A lone tryptophan lies among the leucines of the binding site on this target, a PIN domain-containing protein from unclassified Roseateles. Facing it is a 71-residue minibinder with three helices. The structures, and all effects on binding described here, come from prediction rather than from experiment.

Target: MSTCIVVDSSIWIEHFRRSNPRLLELLKDHRVVTHELLIGELRCGTPPVPRSATLQLLASLLQIESVDVDEVLTVVEERKMYGSGCGLVDMAVLVATLRTPEARLWSKDKKMQRLATLLGIPLMEGEPAPRSVRIAELSAACPTA

Starting binder: KKKKKRKLKRRSAAEVLELMRDAAQEFREYYGDGSDEIDEALEKFSKNVRKNPEEAAQEFLAFMLYLMQQR

Predicted structure:
């Protein structure tokens, strides 16, 4: 019943440079999902050695289904996502996440976070917490109207 | 504008086990040791692969990432 977290390449790259215990916890809780284009981005970079083993294990994670590029670009126009500084891979991941029920996005890229919010995609940082924490989070993120 | 339901891409237990074994062997070849920790982890997580291959894959990945941080 737990929600799936789409972990973008910025999180993976940061973890490879400096361990992120939150990512390891999510993996142990079986909440991490990926996308074929995120795996592709990591293949184009320098993942930790041994390279082939690292990439194979990453590719073994559950993947959200890709959305055709034409559909991605249609959403970009309709939702006015252009001009954000995000590239096509980022847009494809966002749209695929939008199409995946109960998925949250985890990214350190402020531009990705901004677009996720525009689309109504919940962020990992906004995940519900104990009652007192949730109240504080809502007050900070959503001013009284 | 109906969209098809999205499915997570799933791998069989056999596929996951093969990936785990290949990764463990490559890890040992790269670091040049026959670390008992890698063999123990492979045995441990292989026992659960048949029940839930997706969970086994994530747990094994978490372990291997942890080991890489120790080296």
């Amino acid at each position: 019943m737990s929600t799936c977290i789409v972990v973008d390449s910025s999180i993976w790259i940061e973890h490879f440079r400096r361990s992120n215990p939150r990512l390891l916890e999510l993996l142990k809780d079986h909440r991490v999902v990926t996308h074929e284009l995120l795996i592709g981005e990591l293949r184009c970079g320098t993942p930790p050695v041994p390279r082939s083993a690292t990439l194979q294990l990453l590719a073994s994670l559950l993947q959200i289904e890709s959305v055709d590029v034409d559909e991605v670009l249609t959403v970009v126009e309709e939702r006015k996502m252009y001009g954000s500084g995000c590239g096509l891979v980022d847009m494809a991941v966002l749209v695929a996440t939008l199409r995946t029920p109960e998925a949250r996005l985890w990214s350190k890229d402020k531009k990705m976070q901004r677009l996720a919010t525009l689309l109504g995609i919940p962020l990992m940082e906004g995940e519900p917490a104990p009652r007192s924490v949730r109240i504080a989070e809502l007050s900070a993120a959503c001013p009284t109207a | 504008k109906k969209k098809k339901k999205r499915k997570l891409k799933r791998r069989s237990a056999a596929e996951v086990l093969e990936l785990m074994r290949d990764a463990a062997q490559e890890f040992r070849e790269y670091y040049g040791d026959g670390s008992d920790e890698i063999d123990e982890a492979l045995e441990k997580f292989s026992k659960n692969v048949r029940k839930n291959p997706e969970e086994a894959a994530q747990e094994f990945l978490a372990f291997m990432l942890y080991l890489m941080q120790q080296r």

Each trial mutates the binder and compares it with the reference, the best design up to that point.

## Trial 1: Position 69

What does Q69E do in the third helix? Predicted binding is essentially unchanged. Gln69 hydrogen-bonds to the backbone of target His15 and rests against target Ser19. Glutamate bonds to Ser19 instead, apparently an even trade.

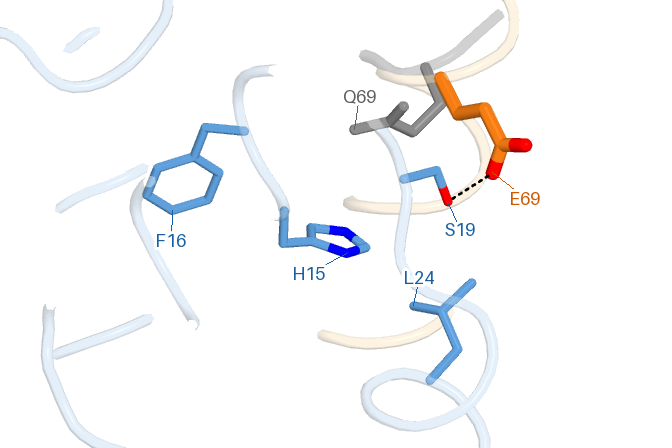
Q69E near target His15 and Ser19, with the old side chain gray, the new one orange and target residues blue. Here and below, any dashes link polar atoms that lie close in one sampled model; the discussion ignores those that don't recur across predictions.

## Trial 2: Position 3

How does K3E, a charge reversal in the N-terminal loop, fare? It performs about the same in silico. Neither lysine nor glutamate keeps a steady contact with the target.

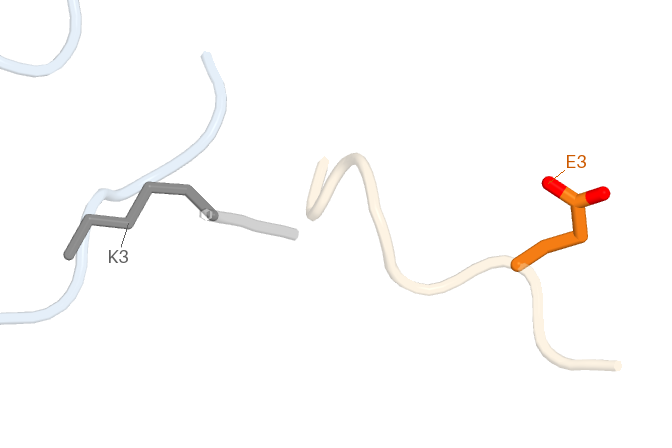
K3E, with the old binder laid onto the new pose and no target residue close enough to draw.

## Trial 3: Positions 6 and 58

What follows from R6M with Q58L? The pair is predicted to weaken binding greatly, and the variant cannot be placed reliably. In the reference, Arg6 touches target Arg99, while Gln58 nestles among target Leu27, His30, Val32 and Leu61 and hydrogen-bonds to the backbone of Arg31 and Val32. Leucine cannot form those bonds, a plausible cause, although R6M may contribute.

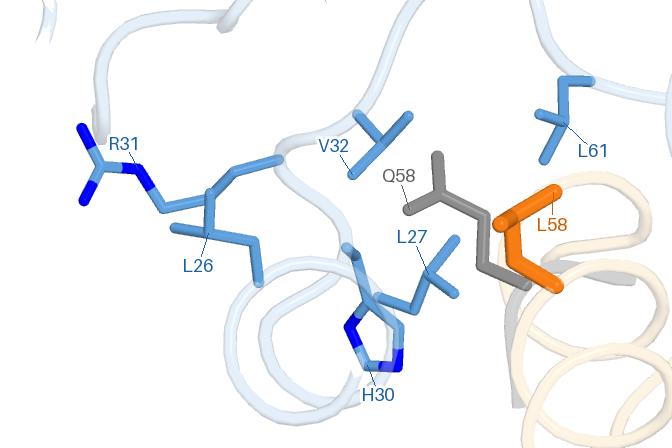
Q58L near target Leu27, His30, Arg31 and Val32, with the variant laid onto the earlier pose.

## Trial 4: Positions 1 and 58

And K1F with Q58I? This variant underperforms in silico, again without a trustworthy pose. Lys1 has no stable target contact to lose, so suspicion falls on isoleucine, which also lacks the amide of Gln58. Neither trial isolates that position.

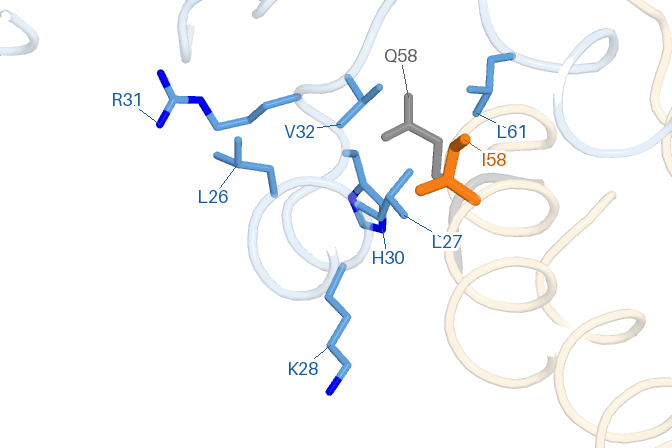
Q58I near target Leu27, His30, Arg31 and Val32, with the variant laid onto the earlier pose.

## Trial 5: Positions 27 and 68

What happens with F27H and M68I? The result is a poorer predicted binder. Phe27, in the first helix, lies against target Pro50, which the more polar histidine only grazes. In the third helix, Ile68 packs against target Pro48 and Pro50, where methionine made little contact. Binder Arg6 gains a backbone bond to target Glu65, but binder Leu65 leaves target Leu24. The lost nonpolar packing may outweigh the gains.

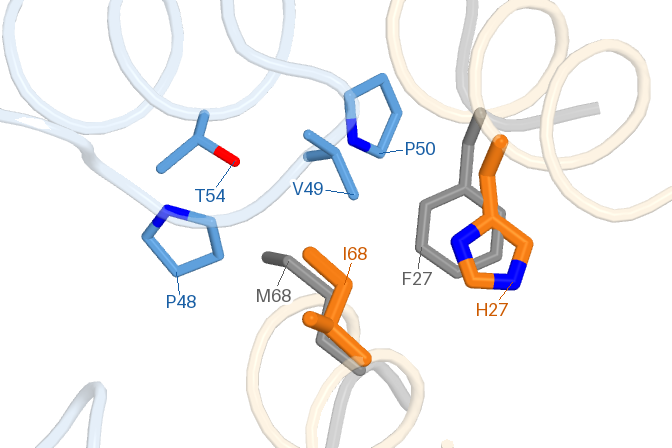
M68I and F27H beside target Pro48, Val49, Pro50 and Thr54.

## Trial 6: Position 19

How does L19R affect the first helix? It is predicted to bind about as well. Leucine's packing against target Gln56 and Ser60 gives way to a hydrogen bond with the backbone of target Ala59, and binder Ala57 now meets target Ser60. These changes seem to cancel.

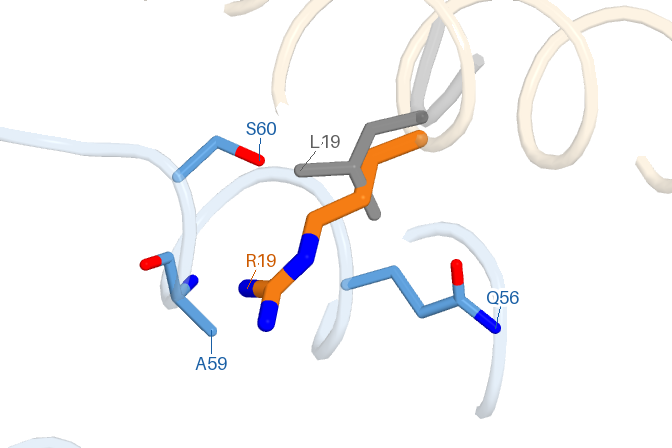
L19R beside target Gln56, Ala59 and Ser60.

## Trial 7: Positions 19 and 68

What comes of L19I with M68Q? Together they are predicted to boost binding greatly, and the variant becomes the reference. Ile19 keeps target Gln56 and exchanges Ser60 for the nonpolar Leu57, while binder Ala57 picks up Ser60. Met68 only brushed the target, but Gln68 packs against its Pro48 and hydrogen-bonds to Thr54 and the Val49 backbone. An amide appears well matched to these polar groups, though the credit belongs to the pair.

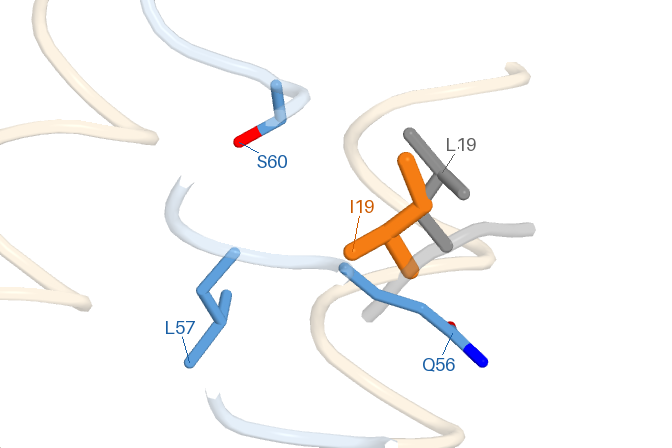
L19I beside target Gln56, Leu57 and Ser60.

## Trial 8: Positions 59 and 69

How do E59Q and Q69S fare in the third helix? They are predicted to diminish binding. Glu59 hydrogen-bonds to target His30, whereas the neutral glutamine lies against target Lys28 instead. The short Ser69 loses the bond to target His15 and scarcely reaches Ser19. Binder Ala57 also parts from target Ser60. Either lost bond could matter.

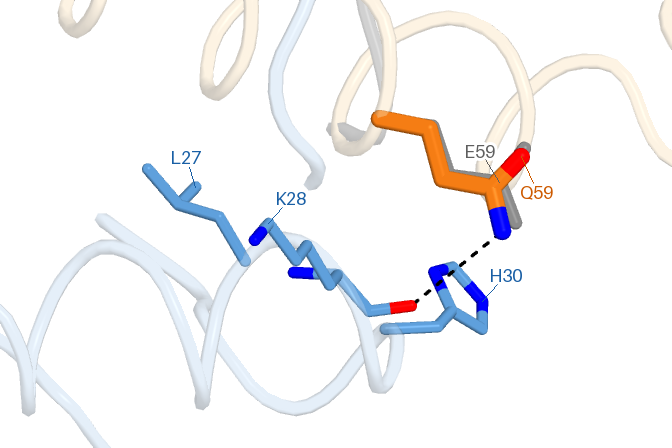
E59Q beside target Leu27, Lys28 and His30.

## Trial 9: Position 59

What about E59D alone? It outperforms the reference in silico and is carried forward. Like glutamate, aspartate touches target His30 and hydrogen-bonds to it, so the contacts do not explain the gain. A shorter acid may hold the same bond with less flexibility to give up.

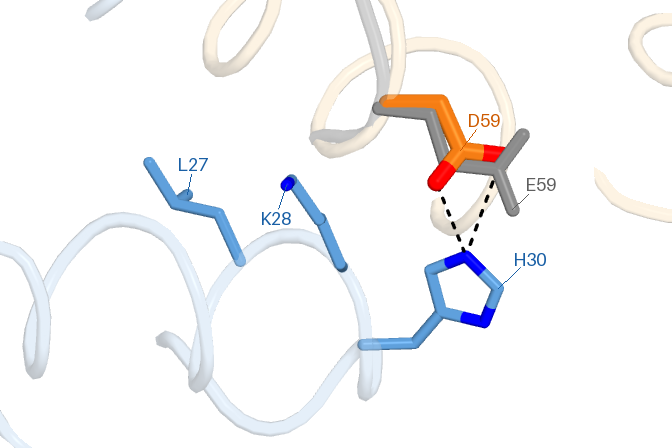
E59D beside target Leu27, Lys28 and His30.

## Trial 10: Positions 8 and 62

What is the effect of L8V with A62S? The variant is predicted to bind worse. In the loop, Val8 meets target Ile64, where Leu8 has no steady contact in this reference. Ser62 touches target Leu27 as alanine did, but neighboring binder Leu61 loses that leucine. A hydroxyl may sit poorly on this nonpolar patch.

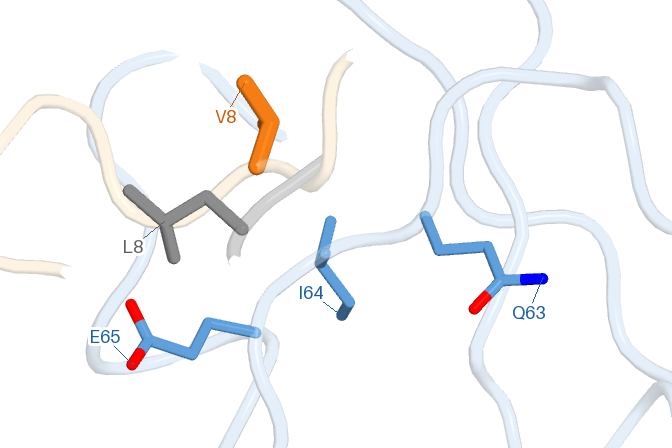
L8V near target Gln63, Ile64 and Glu65, with the old binder laid onto the new pose.

## Trial 11: Positions 23 and 26

Where do A23E and E26L lead? To a much poorer predicted binder. Ala23 fits against target Ala53 and Leu57, and glutamate puts bulk and charge there, also reaching Gln56. Leu26 still touches target Ala53 but loses Glu26's bond to its backbone, along with Pro50 and Ser52. Binder Ile19 comes off target Leu57, and binder Leu61 off target Trp12 and Leu58, suggesting a disturbed nonpolar core.

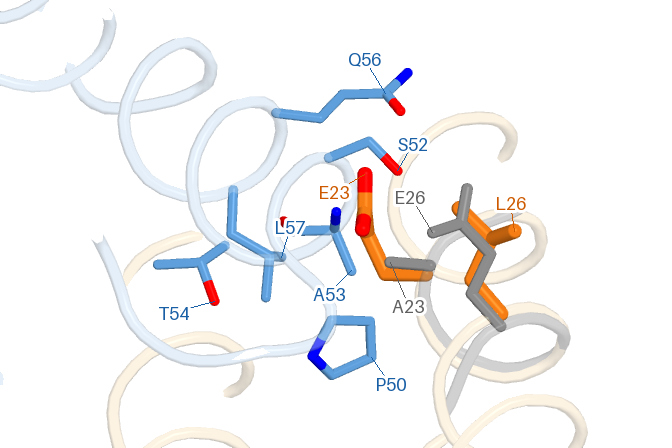
A23E and E26L beside target Pro50, Ser52, Ala53, Gln56 and Leu57.

## Trial 12: Positions 26 and 27

What do E26D and F27E bring? They are predicted to weaken binding. The shorter Asp26 retains only target Pro50, losing Ser52 and the bond to Ala53. Glu27 hardly touches the proline that phenylalanine covered. Binder Gln68 also loses target Pro48 and its Val49 bond, and binder Leu61 loses target Leu58. Reduced reach and lost aromatic packing are both plausible causes.

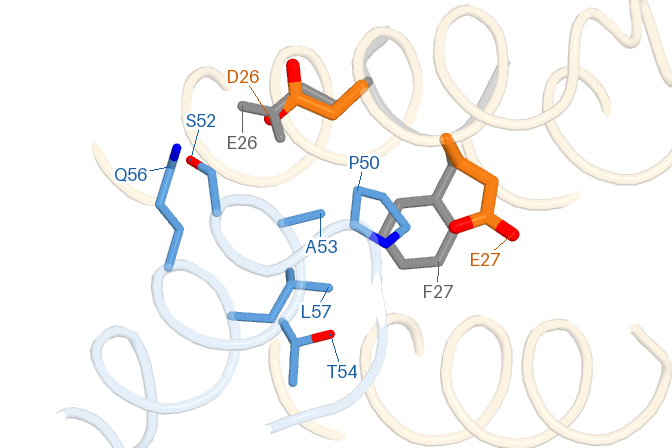
E26D and F27E beside target Pro50, Ser52 and Ala53.

## Trial 13: Positions 23 and 64

How does the binder respond to A23P and M64F? It underperforms by a wide margin in silico. Pro23 adds target Gln56 to alanine's contacts, and Phe64 adds target Pro50 and Thr54 to methionine's contact with Leu57. Other contacts appear too, but binder Ile19 loses target Gln56 and Leu57, and binder Ala57 loses Ser60. Proline may distort the first helix, or the bulky ring may shift the fit.

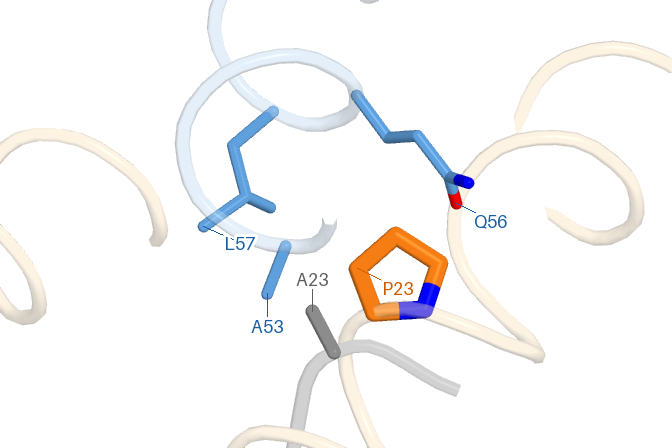
A23P beside target Ala53, Gln56 and Leu57.

## Trial 14: Positions 10 and 66

What do R10Q and Y66E change? They yield a better predicted binder, which becomes the reference. Neither old residue had a steady target contact. Now Gln10, in the loop, rests on target Leu62, while Glu66, in the third helix, touches target Leu24 and forms a salt bridge with Lys28. Binder Arg6 gains target Glu65 and a salt bridge with Glu71, though it sits near the like-charged Arg99. The new charge pairs may help, but neither mutation is tested alone.

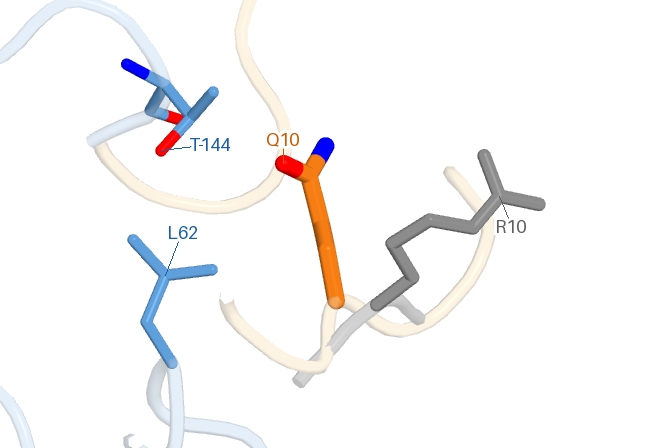
R10Q with target Leu62 and Thr144.

## Trial 15: Position 57

How does A57Q play out? The design is predicted to bind worse. Alanine simply touches target Ser60, while glutamine also hydrogen-bonds to it and reaches target Leu61. However, binder Arg6 loses its contacts with target Glu65, Glu71 and Arg99. The larger side chain may nudge the binder, costing more than the new bond returns.

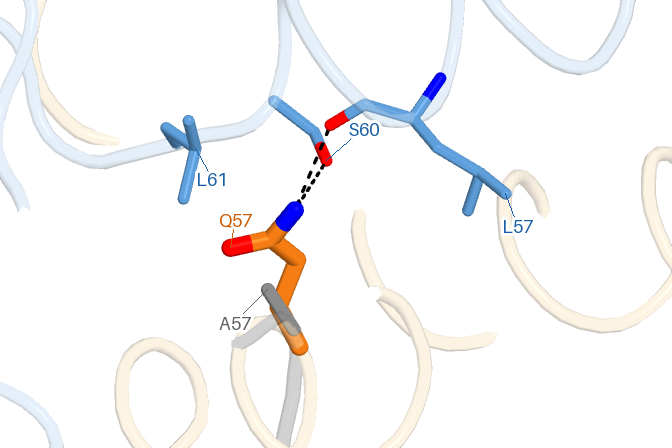
A57Q beside target Leu57, Ser60 and Leu61.

## Trial 16: Positions 26 and 71

What results from E26Q with R71N? Predicted binding holds level. Gln26 keeps glutamate's contacts, including the bond to the target Ala53 backbone, and adds a bond to target Gln56. Binder position 71 stays clear of the target. Binder Tyr31 loses its bond to target Val49, and binder Arg6 leaves target Glu65. Length and hydrogen bonding seem to matter more than charge at position 26.

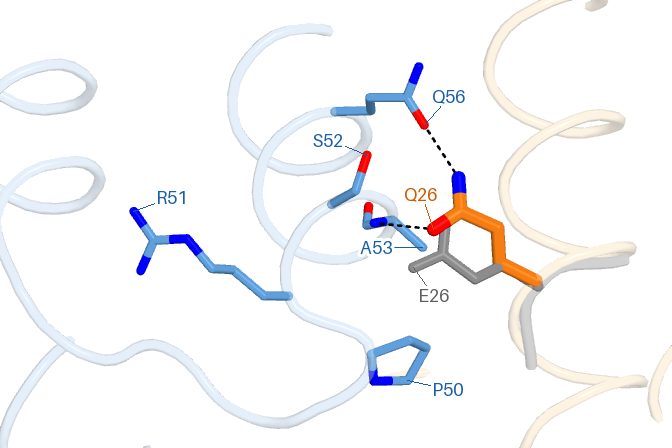
E26Q beside target Pro50, Ser52, Ala53 and Gln56.

## Trial 17: Positions 31 and 50

What is the effect of Y31F with R50L? The variant matches the reference in silico. Phe31 lacks the hydroxyl for tyrosine's bond to the target Val49 backbone but still packs against Pro50, so the ring appears sufficient. Position 50, in the binder's second helix, has no steady contact either way.

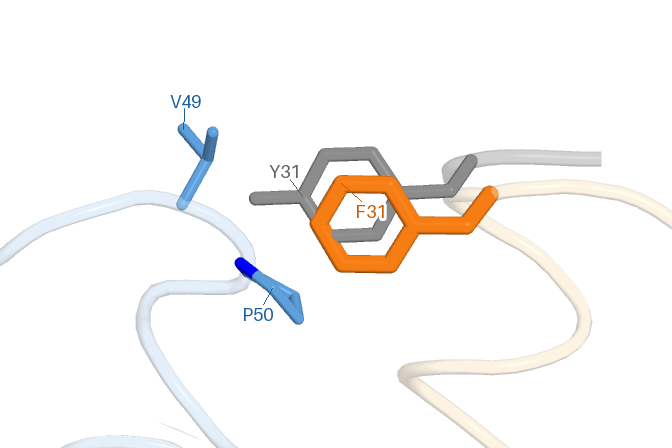
Y31F beside target Val49 and Pro50.

## Trial 18: Positions 31 and 69

And Y31F with Q69A? The prediction again shows no clear change. Phe31 stays on target Pro50, while Ala69 gives up glutamine's bonds to target His15 and Ser19. Those bonds look dispensable, which points to E59Q as the likelier problem in trial 8.

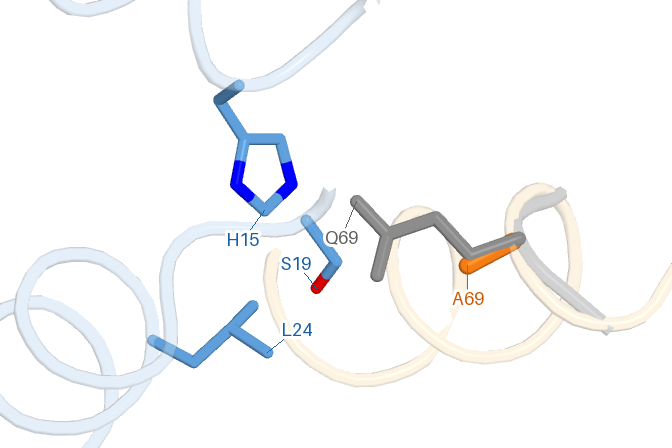
Q69A beside target His15, Ser19 and Leu24.

## What the target wants

The best design comes from trial 14 and carries R10Q, L19I, E59D, Y66E and M68Q. It is predicted to bind far better than the start, with a confidently modelled interface.

Final binder: KKKKKRKLKQRSAAEVLEIMRDAAQEFREYYGDGSDEIDEALEKFSKNVRKNPEEAAQDFLAFMLELQQQR

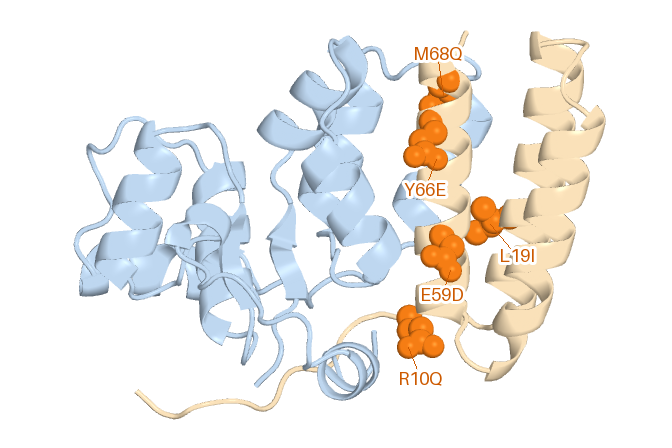
The final complex, with the target pale blue, the binder pale orange and side chains that differ from the start as orange spheres.

The predictions favor a nonpolar center. Binder Ile19, Ala23, Phe60 and Met64 gather on target Leu57, while binder Leu61, never mutated here, also reaches target Trp12 and Leu27. Aromatic rings at binder positions 27 and 31 cover target Pro50, and alanines suit the close contacts at 23, 57 and 62.

Around this center, the predictions favor polar side chains of the right length: Gln58 for the backbone of target Arg31 and Val32, Asp59 for target His30, Glu66 for target Lys28, Gln68 for target Val49 and Thr54, and glutamate or glutamine at 26 for target Ala53. In the binder's loop, Gln10 meets target Leu62 and Arg6 pairs with target Glu71. Binder positions 3, 50, 69 and 71 appear tolerant.

Although much of the evidence comes from paired mutations, the predictions argue against nonpolar replacements for Gln58, polar ones for Phe27, a neutral amide at 59, charge or proline at 23, and added bulk at 57.